# Substitutions in a minibinder against Mortierellaceae thioredoxin

The target is thioredoxin from Mortierellaceae.

Target sequence: MSPARSFQSSARFLNGQVHDASDDTFQKLISVKETVIVDFHANWCRPCHMLDPIIRDAVKSTSGTTLVRVDVDECPKTAAKYSIASIPAVFALKNGDVAGKFVGALPKNAVKEFVESHATKA

Starting binder sequence: SFFLRYVRNASPADFRRLMEVYLENVFAGDPDFADFIRRELSKKRPDFEKAKRAVRIWFRSNPEVFRKFFGNDQ

Predicted structure:
């Protein structure tokens, strides 16, 4: 049994942690107390690249959240599990369950509201 | 749709032929995606399933382009 990130994460509600998932690491990365913001993207997706700094800033500034990035070209199993049809697609996961999502790029304030509204409270 | 199913089921040879046409027209307005496809197909051993998935996701992420070339209300 790995003494894992969930152990370290539960001891510290630190903002701004960002993980690049693989199909093999995704389940472990979402098995944490904090709300996990999952960003489905691809290297060829310009709106995804425009959204990336906005999501990073929102997660960094919001206690009780982490960010997991999933490249749909490299993570086909994870993309299939969440039925990803178009990108960017952003999910808020709480206790492993989908609490909310949006598809497509949104303005900075809307993204910030999305992240804040789903954050785990201390 | 019929087209996205065709892409999923295409042989490597048929997929290459389709991409040769689409790189010059359908994908011409998106150089980042066009470059991604060109790079993958230029490999000694291309990952055709990866490229096919990317094409399907690209069309779903660009519905205006899909409508323009395949003419439906979806």
């Amino acid at each position: 049994m790995s003494p894992a990130r969930s152990f370290q994460s539960s001891a510290r509600f630190l903002n701004g942690q960002v993980h690049d998932a693989s199909d093999d690491t995704f389940q472990k990365l979402i098995s944490v107390k904090e709300t996990v913001i999952v960003d489905f993207h691809a290297n060829w997706c310009r709106p995804c690249h425009m959204l990336d700094p906005i999501i990073r800033d929102a997660v960094k500034s919001t206690s009780g959240t982490t960010l997991v990035r999933v490249d749909v070209d490299e993570c086909p199993k994870t993309a299939a599990k969440y039925s990803i049809a178009s990108i960017p697609a952003v999910f808020a996961l709480k206790n492993g369950d989908v609490a909310g999502k949006f598809v497509g790029a949104l303005p900075k304030n809307a993204v910030k509201e999305f992240v804040e509204s789903h954050a785990t409270k201390a | 749709s019929f087209f996205l199913r065709y892409v999923r089921n295409a042989s490597p040879a048929d997929f290459r032929r389709l991409m040769e046409v689409y790189l010059e027209n359908v994908f011409a307005g998106d150089p980042d995606f066009a470059d991604f496809i060109r790079r993958e197909l230029s490999k000694k051993r291309p990952d055709f399933e990866k490229a096919k998935r990317a094409v399907r996701i690209w069309f779903r992420s660009n519905p205006e382009v899909f409508r323009k070339f395949f003419g439906n209300d979806q």

All structures and binding outcomes here are computed predictions, and none has been checked by experiment.

## Trial 1: E24R

E24 lies in the binder's second helix, and its contacts are unknown because the starting design cannot be placed reliably on the target. With E24R, predicted binding improves, and the variant becomes the parent, the design on which further substitutions are made.

R24 makes no consistent contact with the target. Reversing the charge may help through overall electrostatics or the binder's own fold.

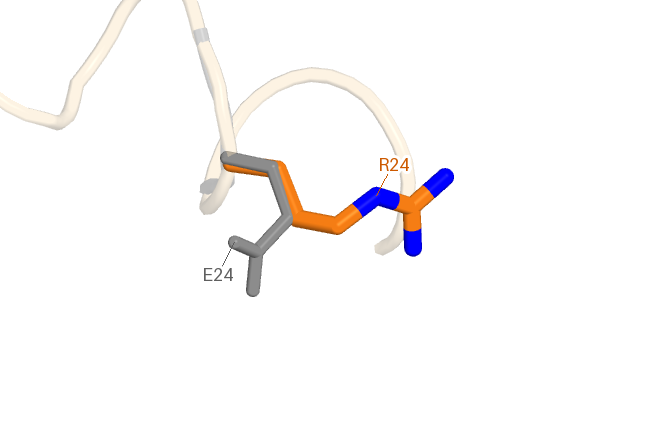
E24R, with the old side chain in gray and the new one in orange; target residues, blue in close-ups, are too distant to appear here. The close-ups each come from a single predicted structure, whose polar contacts are dashed; only those that persist from model to model count as bonds in the text.

## Trial 2: F33I

F33, in the binder's third helix, rests against target W44. The predicted interaction between the target and the F33I variant suffers, so the parent is kept.

The variant has no dependable binding position. Isoleucine is still hydrophobic, but it probably cannot reproduce the fit of a flat phenyl ring against tryptophan.

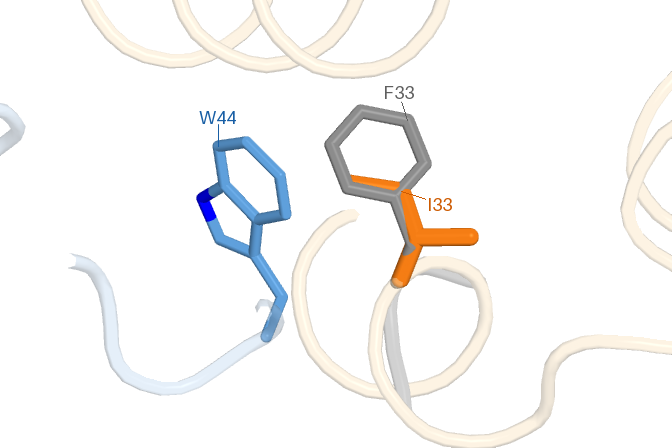
Binder substitution F33I beside target W44.

## Trial 3: F36L

F36 sits a turn further along the binder's third helix and touches target W44 and D73. With F36L installed, the design is expected to be a far inferior binder, and F36 stays.

How the variant sits on the target becomes uncertain. Leucine is smaller and not aromatic, so it may cover too little of this patch.

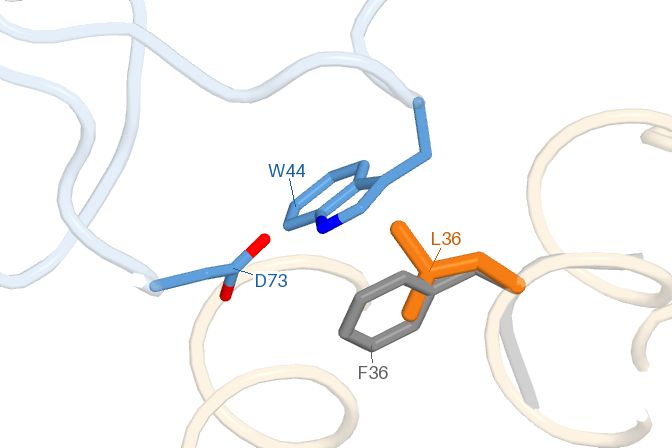
F36L superimposed on the parent's pose, with target W44 and D73.

## Trial 4: K50R

K50, in the binder's fourth helix, lies against target D73 and forms a salt bridge with target E74. The binding prediction for K50R is a loss, and lysine is retained.

R50 keeps the salt bridge and exchanges the packing against target D73 for a hydrogen bond to its backbone. That bond may not make up for the lost packing.

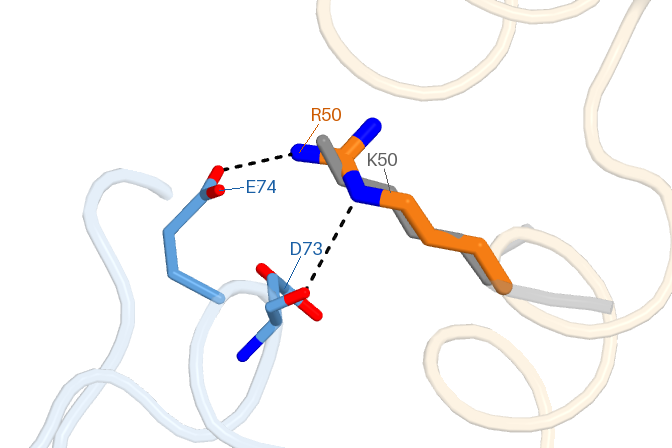
Binder substitution K50R with target D73 and E74.

## Trial 5: F33Y

F33Y adds a hydroxyl to the binder ring that meets target W44. Against the parent, it is predicted to make a much poorer binder and is dropped.

No reliable arrangement of the complex emerges. Aromatic character alone is apparently not enough, perhaps because the hydroxyl lacks room or a hydrogen-bond partner.

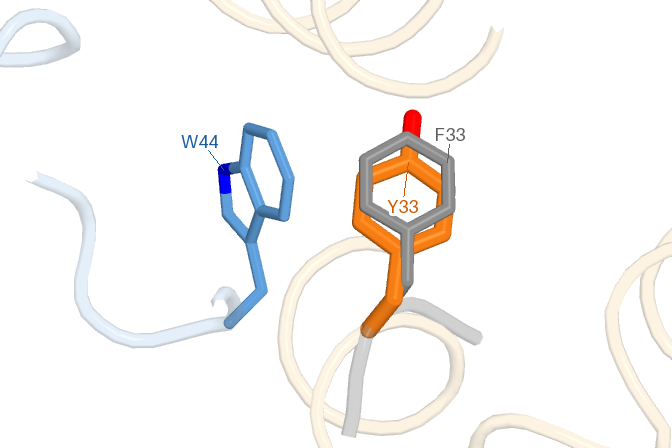
Binder substitution F33Y next to target W44.

## Trial 6: A54W

A54, in the binder's fourth helix, only grazes target W44 and D73. The predicted change in binding for A54W is a large decrease, so alanine stays.

The variant cannot be positioned with confidence. A bulky indole in place of a methyl group probably keeps the helix from approaching the target.

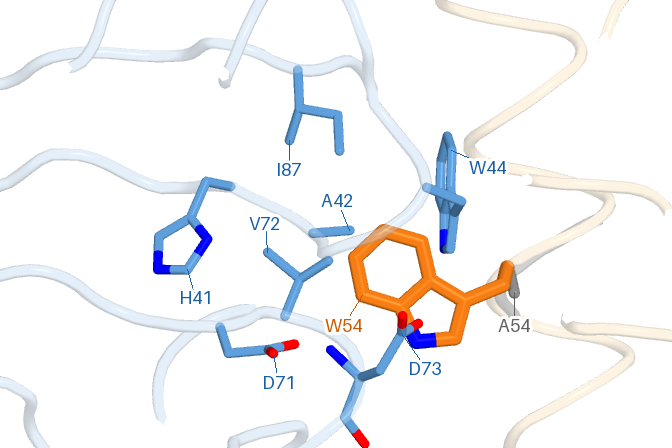
A54W overlaid on the parent's pose, among target residues including W44, V72 and D73.

## Trial 7: F36V

F36V removes the binder's third-helix ring that contacts both W44 and D73 of the target. With this substitution, modelled binding weakens sharply, and the parent stands.

As with leucine, the binding position becomes unclear. Both smaller aliphatic residues fare badly, which suggests that the site needs the reach and broad face of phenylalanine.

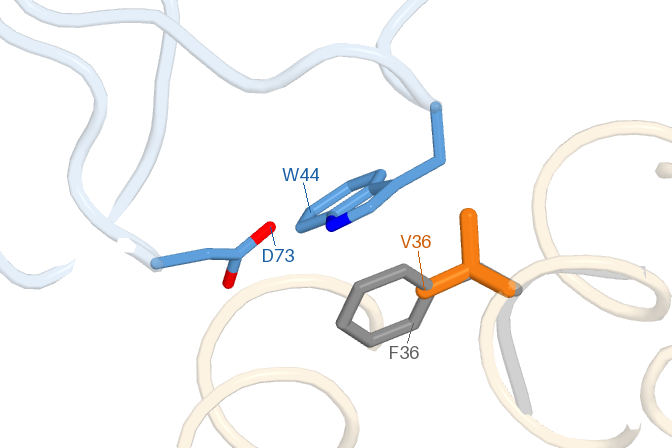
F36V superimposed on the parent's pose, beside target W44 and D73.

## Trial 8: F3L

F3, in the binder's first helix, has no lasting contact with the target. The computed interaction between the target and the F3L variant benefits, and the parent now carries E24R and F3L.

L3 has no such contact either, so the interface does not explain the gain. Leucine may suit the binder's own helix better.

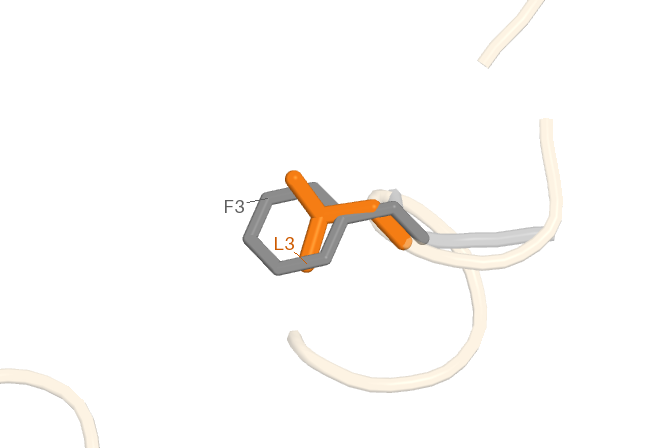
Binder substitution F3L, with no target residue near enough to show.

## Trial 9: K50R

K50R is now made in the parent containing L3, where binder K50 still touches target D73 and pairs with target E74. With arginine installed, the design is predicted to be an inferior binder and is set aside.

R50 again keeps the salt bridge and bonds to the backbone of target D73. The preference for lysine seems not to depend on the change in the first helix.

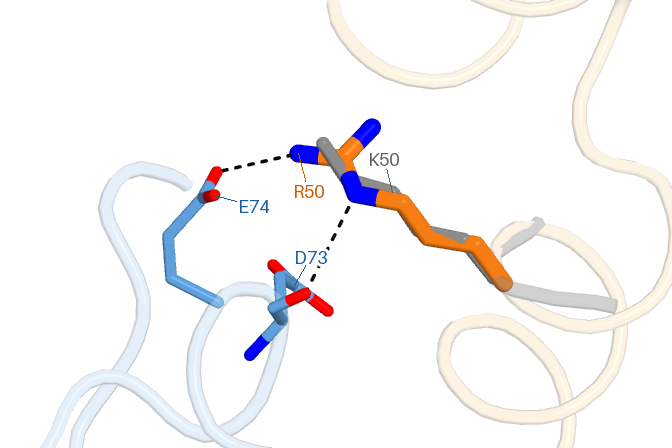
Binder substitution K50R beside target D73 and E74.

## Trial 10: I57K

I57, in the binder's fourth helix, nestles among target W44, V72, S86 and I87. The binding prediction for I57K is a large loss, and isoleucine is kept.

The variant finds no well-defined place on the target. The likely cost is burying a charged amine in a mostly nonpolar site.

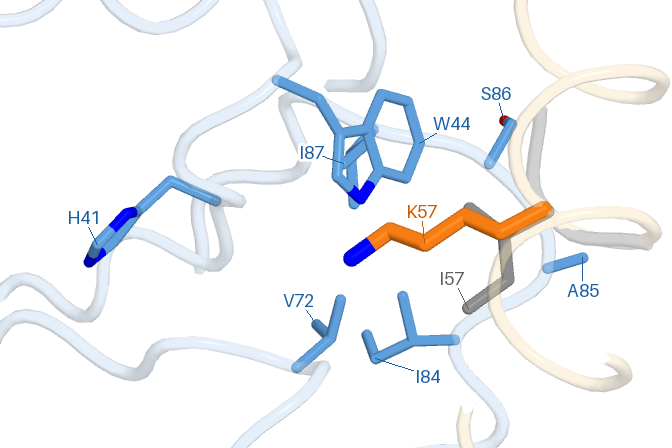
I57K overlaid on the parent's pose, with target residues including W44, V72, S86 and I87.

## Trial 11: I57F

I57F puts an aromatic ring where the binder's isoleucine meets target W44, V72, S86 and I87. Compared with the parent, the variant is predicted to be a much poorer binder and is not carried forward.

Its placement is unreliable even though the side chain remains hydrophobic. The site appears to select for size and shape as well.

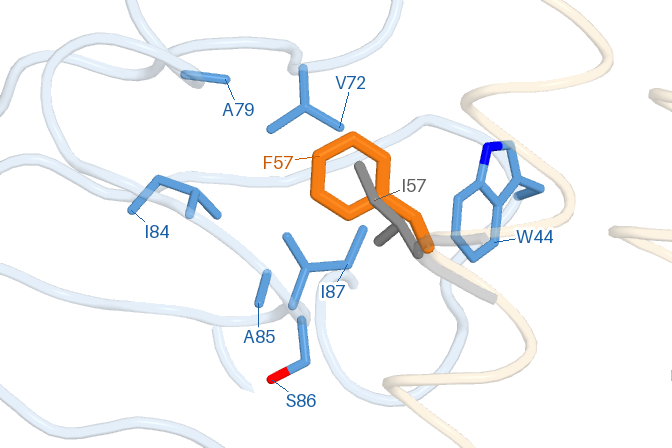
Binder substitution I57F among target residues including W44, V72, S86 and I87.

## Trial 12: I57R

I57R brings a long, charged side chain to the same binder position, facing target W44, V72, S86 and I87. The computed effect on binding is a steep decrease, and the parent is unchanged.

Again the complex is poorly defined. Arginine plausibly combines the drawbacks of lysine's charge and phenylalanine's bulk.

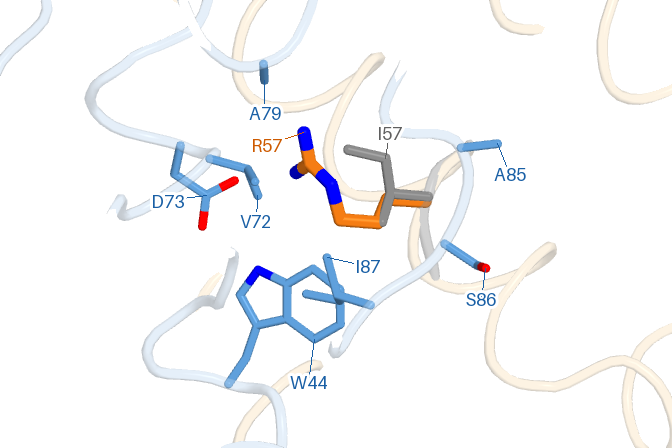
I57R superimposed on the parent's pose, with target residues including W44, V72, D73 and I87.

## Trial 13: F69H

F69 lies in the binder's fifth helix and does not engage the target consistently. With F69H, predicted binding improves, and the substitution joins E24R and F3L in the parent.

H69 also forms no stable contact, leaving the cause open. A more polar ring may be better suited to this part of the binder.

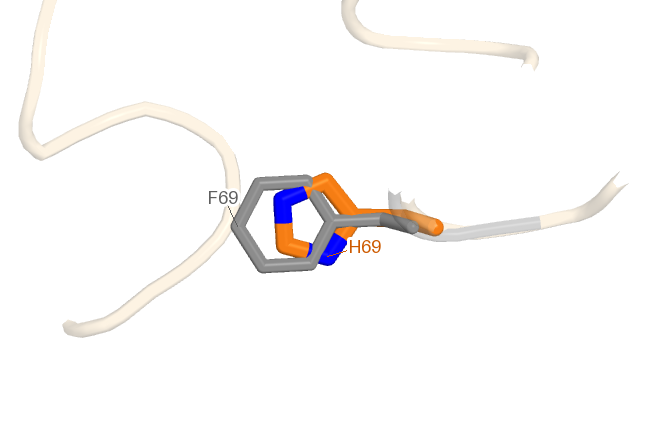
Binder substitution F69H, with no target residue within drawing range.

## Trial 14: F33N

F33N replaces the binder's third-helix ring against target W44 with a small polar amide. The modelled interaction between the target and this variant suffers badly, so F33 remains.

The variant has no trustworthy binding position. Taken with isoleucine and tyrosine, asparagine suggests that this spot needs a side chain that is both aromatic and fully nonpolar.

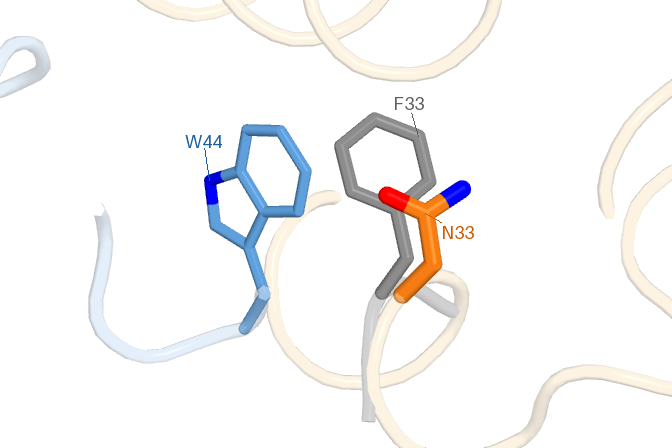
F33N overlaid on the parent's pose, next to target W44.

## Trial 15: Y22L

Y22, in the binder's second helix, makes no persistent contact with the target. With Y22L installed, the design is expected to be a far superior binder, and it becomes the parent.

L22 makes no persistent contact either, but binder A54 now packs against target W44. Leucine may adjust how the binder's helices fit together, letting the fourth sit more snugly on the target.

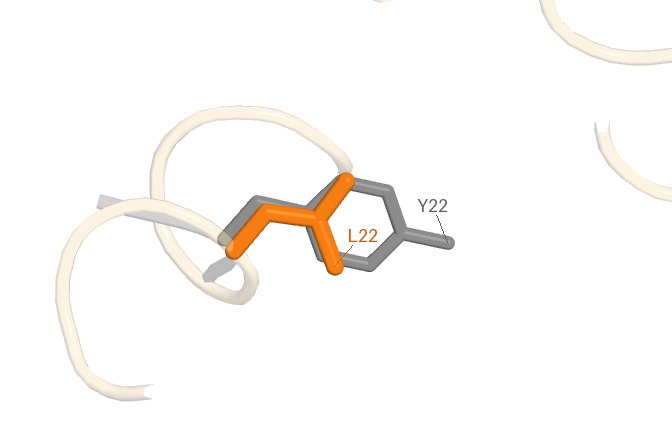
Binder substitution Y22L, with no target residue close enough to appear.

## Trial 16: A54T

In the new parent, the methyl group of binder A54 rests on target W44. The binding prediction for A54T is a heavy loss, and alanine is retained.

T54 still touches target W44 and adds a hydrogen bond to target D73, but binder I57 loses its contact with target S86. The larger, branched side chain probably shifts the helix at the expense of neighbouring packing.

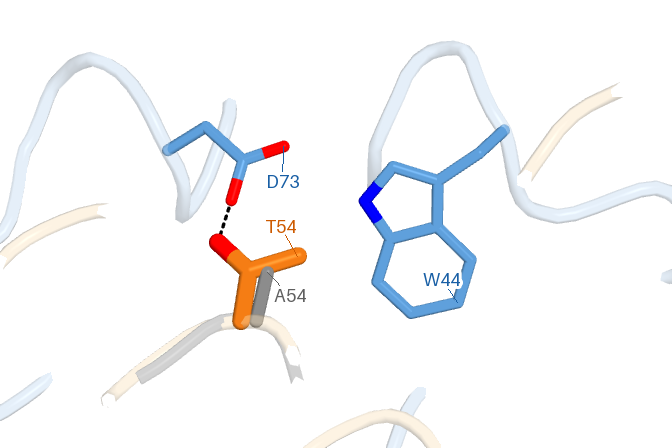
Binder substitution A54T with target W44 and D73.

## Trial 17: K50R

With F69H and Y22L in place, binder K50 still lies against target D73 and forms its salt bridge with target E74. Against this parent, K50R is predicted to give a poorer binder and is dropped.

R50 makes the same salt bridge and backbone hydrogen bond as before, and this time binder A54 loses its packing against target W44. The broader guanidinium group may fit less well than lysine's amine in each of these backgrounds.

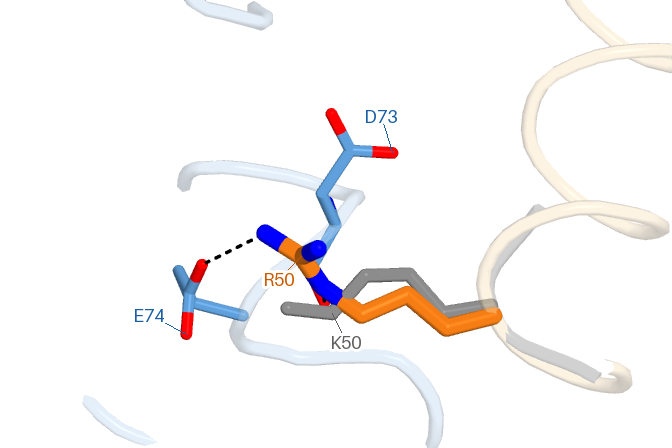
Binder substitution K50R near target D73 and E74.

## Trial 18: A54I

A54I places a larger hydrophobic side chain where the binder's alanine meets target W44. The predicted change in binding is a large decrease, so the parent is kept.

I54 reaches target W44, V72 and D73, and binder K50 and R53 gain hydrogen bonds to the backbones of target D73 and V72, respectively. However, binder I57 loses contact with target V72. As with tryptophan and threonine, extra bulk seems to disturb the seating of the helix, and the added contacts do not compensate.

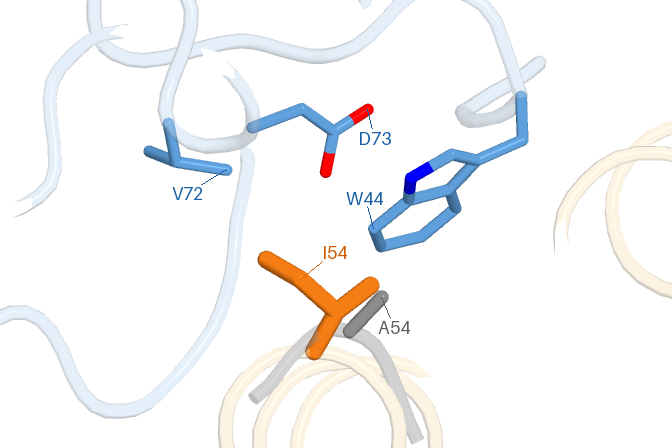
Binder substitution A54I with target W44, V72 and D73.

## The resulting design

The best design carries F3L, Y22L, E24R and F69H. It has a confidently modelled interface and is predicted to bind far better than the starting design.

Final binder sequence: SFLLRYVRNASPADFRRLMEVLLRNVFAGDPDFADFIRRELSKKRPDFEKAKRAVRIWFRSNPEVFRKHFGNDQ

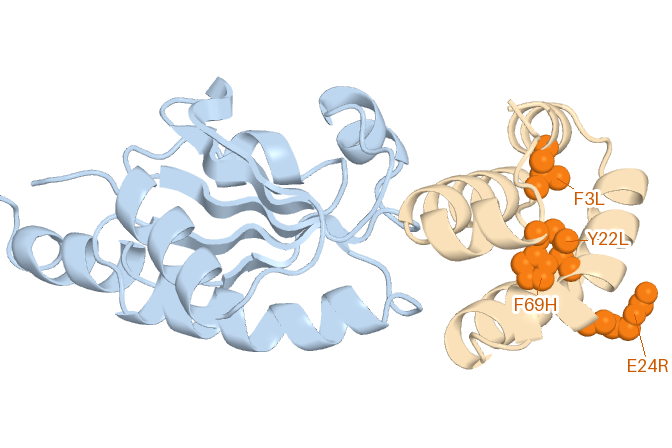
The whole final complex, with the target in pale blue, the binder in pale orange and the side chains that differ from the start as orange spheres.

## What this target wants from a binder

The predictions favor a close, nonpolar fit around target W44, supplied by the binder's third and fourth helices through F33, F36, A54, I57 and W58. Among the residues tried, they prefer phenylalanine at 33 and 36, a small alanine at 54, and isoleucine at 57, which also reaches target V72, S86 and I87.

Polar residues surround this core. Binder K50 pairs with target E74 and is consistently favored over arginine. Binder D32 touches target W44 and forms a salt bridge with target R46, while binder R53 and R60 lie against target P76 and A85, respectively. Binder S61 touches target S86 and hydrogen-bonds to the backbone of target I87. Binder positions 32, 53, 58, 60 and 61 are not varied, so their preferences are unknown.

The predictions argue against smaller or more polar replacements at 33, smaller aliphatic ones at 36, added bulk at 54, and charge or an aromatic ring at 57. An extra hydrogen bond does not by itself mean better predicted binding. All the gains come from positions without steady target contact, so the predictions favor preserving the contact residues and refining the scaffold that holds them.